The starting design is a 63-residue minibinder whose two helices lie against strands and loops of its target, the CBM2 domain of endo-1,4-beta-xylanase A from Streptomyces sp.

Target sequence: SPAPGGNCTATYRVTSQWQGGFTAEITVGNDHTAPITGWTVTWTLSSGQSISHMWNGNLTVNGQDVTVRDVGYNGTLGGNGSTTFGFQGEGVADTPADVTCTPG

Starting binder sequence: NLLLSPEELKEFRKMYKDLRKFFKEDIAQFRKHGPEEQLKTPEKGFKDFKRQNEAKLRANEQQ

Structure prediction before any mutation:
């Protein structure tokens, strides 16, 4: 059966930037009391951006569409728990309009 | 572009130092929790990260 209702959250923050490059961190949180097991975060890269390196996340890119899944050891979040993944990017930093988190 | 201003280079050095720490912790978690064959991917990622960013540091520090 489907998992109980409830959303995880994803907060995108640009942490450093320089000419032609930047870093960002995404905090994945569970805003409910029930635990979640596994998470998937998605967003769309701006034109000219790419991801060169990632930590604490399993990255898949299809065109400009980014999907990041947990790496196992950071996939279970207790109530109000959180974890952080991040990446080094190429291009000009910005904050995506929509960053979506889905349990599982 | 490889040429960074002094302020940008300071930011890049700080980024590199912080990210080295994050990659080392990522590898430590894989070593602790995962099968050994899963460790190859984060180790390769760290090696590539160091090579690419150290090359950029060297290029900017030669001026």
């Amino acid at each position: 059966s489907p998992a109980p209702g409830g959303n995880c959250t994803a907060t995108y923050r640009v942490t450093s930037q320089w000419q032609g490059g930047f870093t960002a961190e995404i905090t994945v949180g569970n805003d409910h009391t029930a635990p979640i097991t596994g998470w998937t975060v998605t967003w769309t890269l701006s034109s000219g951006q790419s991801i060169s390196h990632m930590w604490n996340g399993n990255l898949t890119v299809n065109g400009q569409d980014v999907t990041v899944r947990d790496v196992g050891y950071n996939g279970t979040l207790g109530g109000n728990g959180s974890t952080t993944f991040g990446f080094q990017g190429e291009g000009v930093a910005d904050t995506p309009a929509d960053v979506t988190c889905t349990p599982g | 572009n490889l040429l960074l201003s002094p302020e940008e280079l300071k930011e890049f050095r700080k980024m590199y130092k912080d990210l080295r720490k994050f990659f080392k912790e990522d590898i430590a978690q894989f070593r602790k929790h995962g099968p050994e064959e899963q460790l190859k991917t984060p180790e390769k990622g760290f090696k590539d990260f160091k090579r690419q960013n150290e090359a950029k540091l060297r290029a900017n520090e030669q001026q």

All structures and outcomes here come from computational predictions assessed at the interface, with nothing measured.

Toward the binder's N-terminus, Leu4, Glu8, Phe12 and Met15 gather around the target's Trp18. Midway along the first helix, Leu19, Phe22 and Phe23 cover target Trp55, and further on, Asp26, Gln29, Phe30 and His33 meet target Tyr73. The second helix adds Phe49, Gln52 and Asn53, which between them reach target His53, Gln88 and Glu90. This design is the current lead until another outranks it.

## Positions 1, 33 and 53

With tyrosine in place of Asn1, isoleucine in place of His33 and histidine in place of Asn53, does the binder hold on as well as before? No, it is predicted to hold far less well.

In the lead, Asn1 has no steady partner, His33 rests against target Tyr73, and Asn53 hydrogen-bonds to target Gln88. The new design cannot be placed reliably. Disturbing either contact could matter, but the three swaps cannot be judged separately.

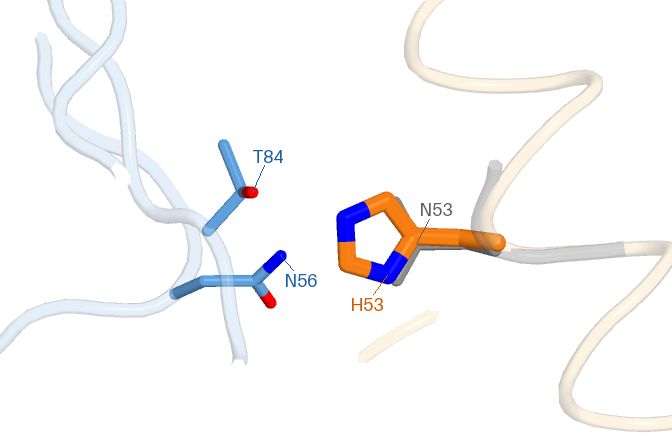
Histidine (orange) in place of Asn53 (gray), with target Asn56 and Thr84 in blue and the old binder laid onto the new pose. Here and below, any dashes link polar atoms that lie close in one sampled model; the text goes by what most predictions agree on, which may be fewer bonds.

## Positions 12, 30 and 56

Would methionine in place of Phe12, tryptophan in place of Phe30 and leucine in place of Lys56 be worth keeping? No, predicted binding declines.

The lead's Phe12 leans on target Trp18, which Lys56 only grazes, while Phe30 covers target Val71 and Tyr73. Reshaping two hydrophobic contacts at once may spoil the fit, though there is no dependable pose to confirm it.

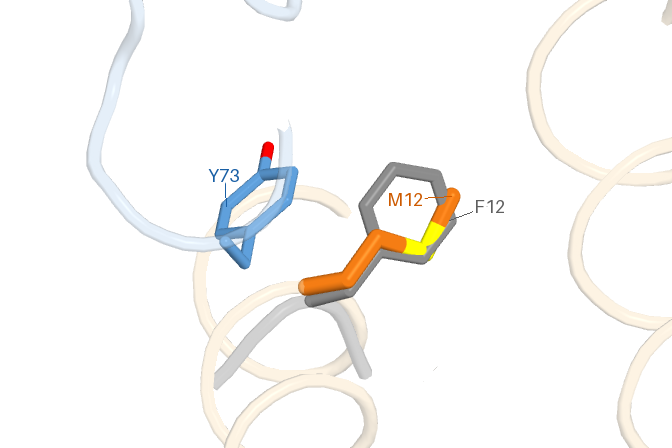
Methionine in place of Phe12, with target Tyr73 and the old binder overlaid on the new pose.

## Position 26

Could serine in place of Asp26 give a tighter hold? No, the modelled hold is much looser.

Asp26 hydrogen-bonds to both target Tyr73 and the backbone of target Asn56. Serine is shorter and uncharged, so it probably cannot span those partners, and the binder's position becomes uncertain.

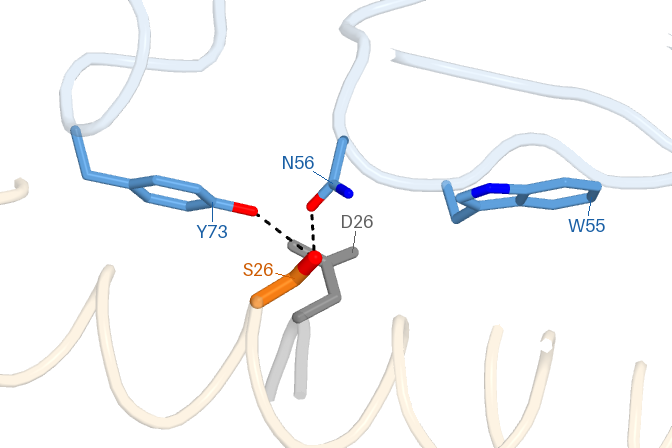
Serine in place of Asp26, with target Trp55, Asn56 and Tyr73.

## Positions 3, 29 and 48

Is a design with asparagine in place of Leu3, methionine in place of Gln29 and leucine in place of Asp48 an upgrade? No, it is a predicted downgrade.

Binder position 3 still brushes target Gln19, position 29 still lies against target Tyr73, and Leu48 makes fuller contact with target His53 than aspartate does. Elsewhere, binder Glu8 loses its packing against target Gln19, while binder Asn1 and Gln38 gain contacts. These mixed changes do not readily explain the decline.

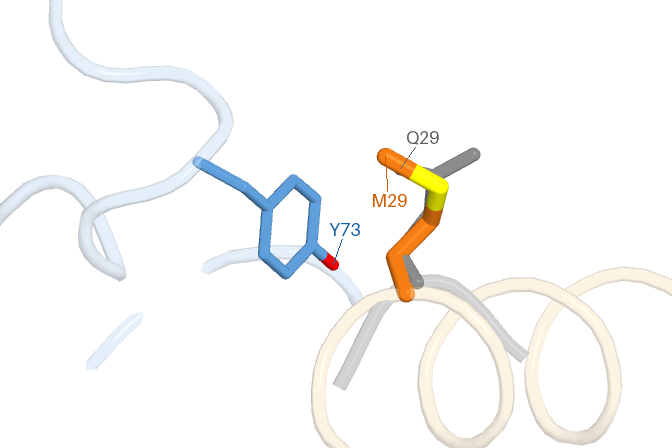
Methionine in place of Gln29, with target Tyr73.

## Position 52

With serine in place of Gln52, how does the binder compare with the current lead? It is predicted to bind better, and it becomes the lead.

Gln52 hydrogen-bonds to target His53 and Glu90, whereas serine keeps only the bond to His53. A short side chain gives up less freedom on binding, which might outweigh the lost bond, but the contacts alone do not explain the gain.

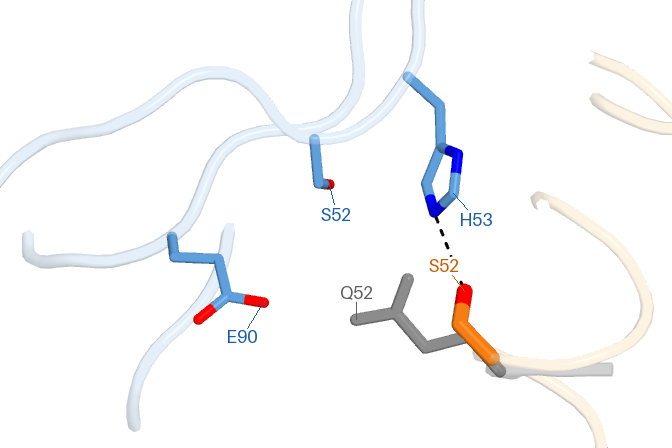
Serine in place of binder Gln52, with the target's own Ser52, His53 and Glu90.

## Positions 48, 53 and 56

What do arginine in place of Asp48, leucine in place of Asn53 and glutamine in place of Lys56 do to binding? They sharply erode it in the prediction, leaving no trustworthy pose.

Asp48 and Lys56 only skim the target, while Asn53 makes a hydrogen bond to target Gln88 that a leucine side chain cannot. This is the second steep decline involving Asn53, which suggests that it matters, although other swaps accompany it both times.

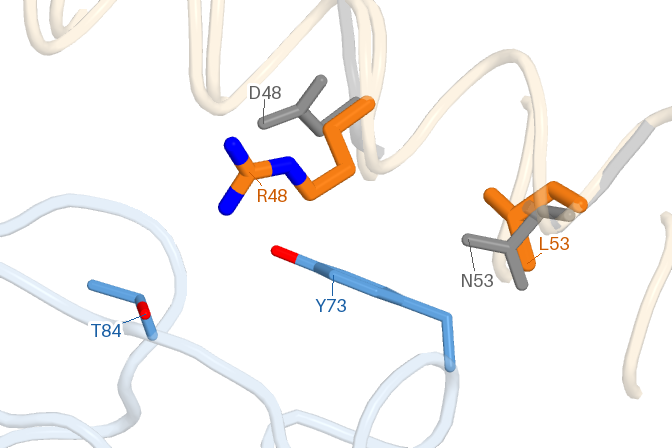
Leucine in place of Asn53 and arginine in place of Asp48, with target Tyr73 and Thr84 and the old binder overlaid on the new pose.

## Position 15

Does the design with phenylalanine in place of Met15 hold on as well as the lead? No, its computed hold is far weaker.

Met15 nestles among target Ser16, Trp18 and Thr23. Its flexible chain can probably follow that surface in a way a rigid ring cannot, although this design yields no reliable placement to inspect.

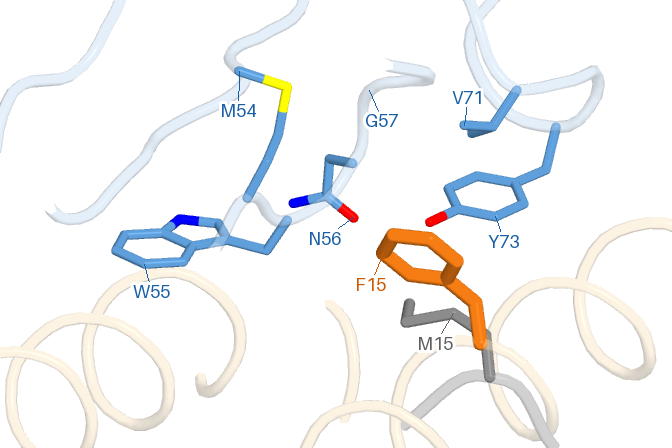
Phenylalanine in place of Met15, with target residues including Trp55, Asn56 and Tyr73 and the old binder overlaid on the new pose.

## Position 52 again

Would histidine in place of Ser52 be worth adopting? No, predicted binding falls steeply.

Serine hydrogen-bonds to target His53, and with histidine the binder finds no convincing position. Since the longer glutamine also makes that bond, the trouble may be the ring's shape and stiffness more than its reach.

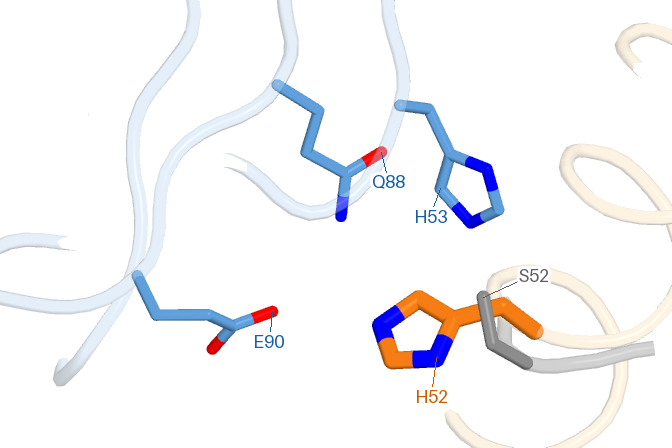
Histidine in place of binder Ser52, with target His53, Gln88 and Glu90.

## Position 19

Could valine in place of Leu19 tighten the hold? Yes, the predicted hold is tighter, and Val19 joins Ser52 in the current lead.

Both side chains sit against target Trp55, and binder Asp26 now also presses against target Asn56. The smaller valine may let the helix settle closer while preserving the hydrophobic contact.

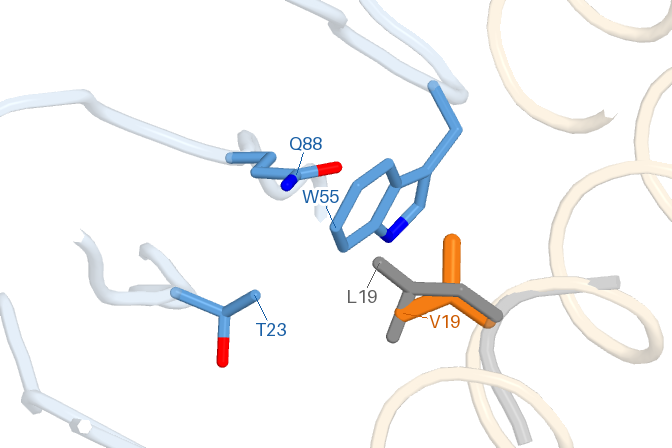
Valine in place of Leu19, with target Thr23, Trp55 and Gln88.

## Position 15 again

How does a binder with glutamine in place of Met15 compare with the lead? It is expected to bind comparably, so methionine stays.

Glutamine keeps contact with target Trp18 and Thr23, gives up Ser16 and adds a hydrogen bond to Gln88. Binder Glu11 also shifts its hydrogen bond from the backbone of target Gln17 to Ser16. A flexible, unbranched chain of about this length seems to suit the site even with a polar tip.

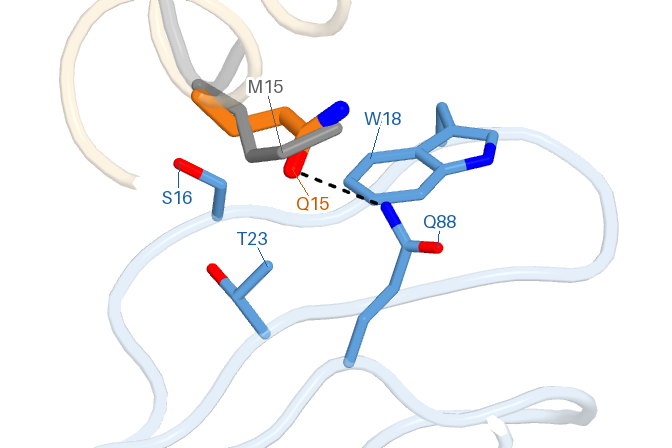
Glutamine in place of Met15, with target Ser16, Trp18, Thr23 and Gln88.

## Positions 22, 30 and 41

Is a design with lysine in place of Phe22, leucine in place of Phe30 and lysine in place of Thr41 an upgrade? Yes, it is a predicted upgrade, and all three swaps enter the lead.

Lys22 lies against target Trp55, as phenylalanine does, and adds a salt bridge to target Glu25. Its hydrocarbon stem and charged tip suit an aromatic ring with an acid nearby. Leu30 retains the contacts with target Val71 and Tyr73, and position 41 has no steady partner before or after. The salt bridge is a plausible source of the gain, but no design isolates it.

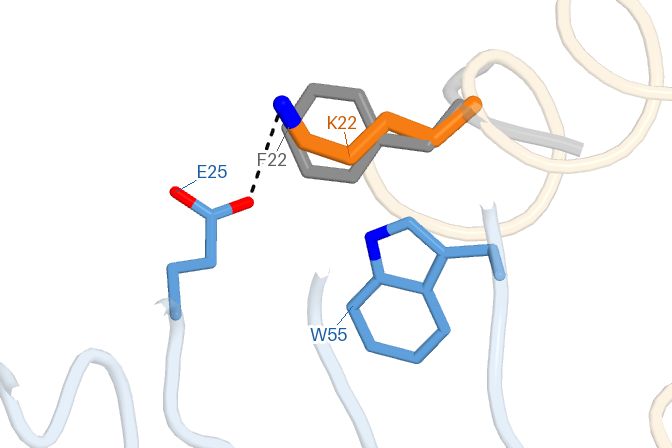
Lysine in place of Phe22, with target Glu25 and Trp55.

## Positions 11, 15 and 22

How do glutamine in place of Glu11, phenylalanine in place of Met15 and alanine in place of Lys22 change binding? They greatly weaken predicted binding.

Glu11 rests on target Ser16 and hydrogen-bonds to the backbone of Gln17, whereas Gln11 hardly reaches either. Phe15 keeps target Trp18 and Thr23 but trades Ser16 for Gln88. Ala22 touches target Trp55 without the salt bridge, and binder Ser52 loses its bond to target His53. Phenylalanine alone is costly in an earlier design, so it probably contributes here.

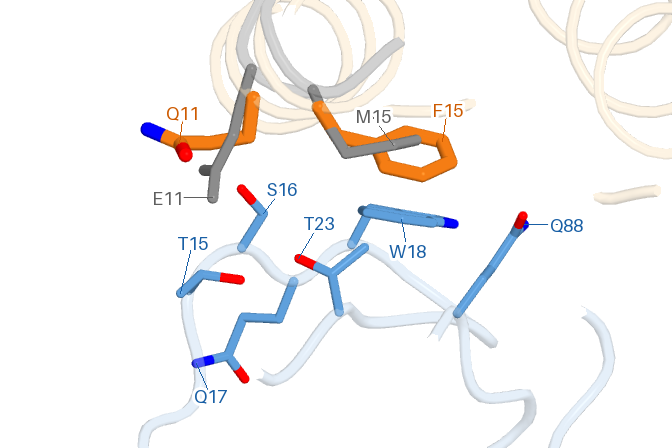
Phenylalanine in place of Met15 and glutamine in place of Glu11, with target residues including Ser16, Gln17, Trp18, Thr23 and Gln88.

## Another swap at position 15

With valine in place of Met15, does the binder hold on as well as before? No, it is modelled as holding less well.

Valine reaches target Trp18 but neither Ser16 nor Thr23, so it is probably too short to fill the site. Other contacts rearrange too, with some gained and the bond between binder Ser52 and target His53 among those lost.

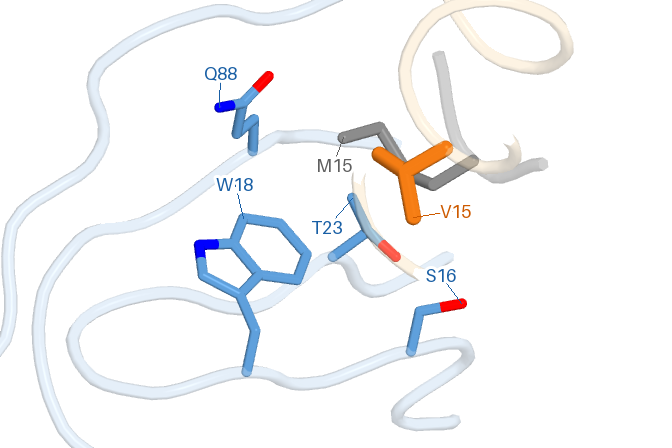
Valine in place of Met15, with target Ser16, Trp18, Thr23 and Gln88.

## Position 35

Would glutamate in place of Pro35 be worth keeping? Not especially, as predicted binding barely changes, and the lead keeps proline.

This binder loop position makes no lasting contact with the target in either form. Binder Leu30 loses touch with target Val71, apparently at little cost.

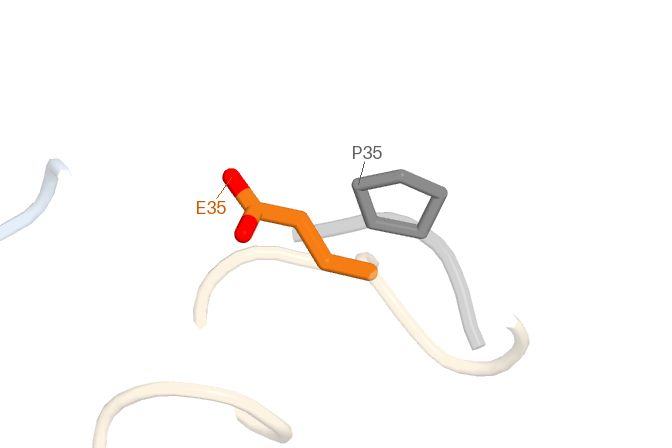
Glutamate in place of Pro35, with no target residue near enough to draw.

## Position 23

Could methionine in place of Phe23 give a tighter hold? No, the computed hold stays similar, and phenylalanine remains.

In the lead, Phe23 covers target Met54 and Trp55. Methionine keeps Trp55 and meets target His53 instead of Met54, while binder Gln38 gains a hydrogen bond to the backbone of target Val71. A sizeable hydrophobic side chain appears sufficient here, even without a ring.

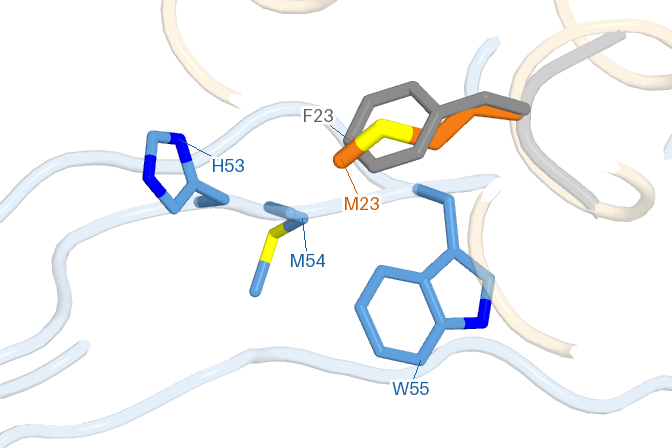
Methionine in place of Phe23, with target His53, Met54 and Trp55.

## Position 49

Is glutamine in place of Phe49 an upgrade over the current lead? No, it is a large predicted downgrade.

Phe49 sets its ring against target His53. A flexible, polar glutamine probably cannot supply the same broad surface to support the second helix, though the resulting pose is too uncertain to tell.

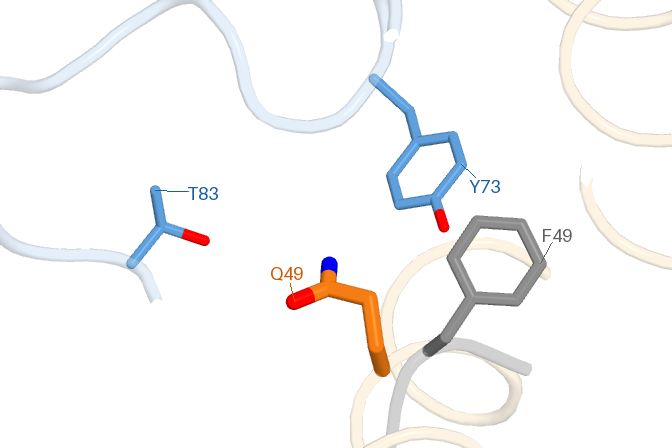
Glutamine in place of Phe49, with target Tyr73 and Thr83 and the old binder overlaid on the new pose.

## What this target wants

The best design overall carries Val19, Lys22, Leu30, Lys41 and Ser52. It ranks far above the start in predicted binding, and its interface is modelled with confidence.

Final binder sequence: NLLLSPEELKEFRKMYKDVRKKFKEDIAQLRKHGPEEQLKKPEKGFKDFKRSNEAKLRANEQQ

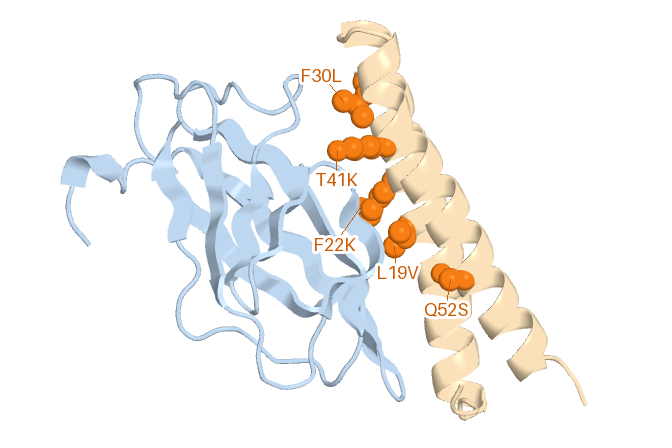
The whole final complex, with the target pale blue, the binder pale orange and the side chains that differ from the start as orange spheres.

The predictions favor a first helix that covers the target's Trp18, Trp55 and Tyr73. Around Trp18, alongside binder Leu4, Glu8 and Phe12, they prefer a long, flexible methionine or glutamine at position 15. Around Trp55, they favor a compact valine at 19 and accept phenylalanine or methionine at 23. Lysine at 22, which also reaches target Glu25, and leucine at 30, beside Tyr73, are favored as part of a combined change. Aspartate at 26 ties the helix to target Asn56 and Tyr73.

On the second helix, the predictions favor an aromatic Phe49 and a small, hydrogen-bonding Ser52 against target His53, and probably Asn53 for its bond to target Gln88. They argue against phenylalanine or valine at binder position 15, serine at 26, glutamine at 49 and histidine at 52.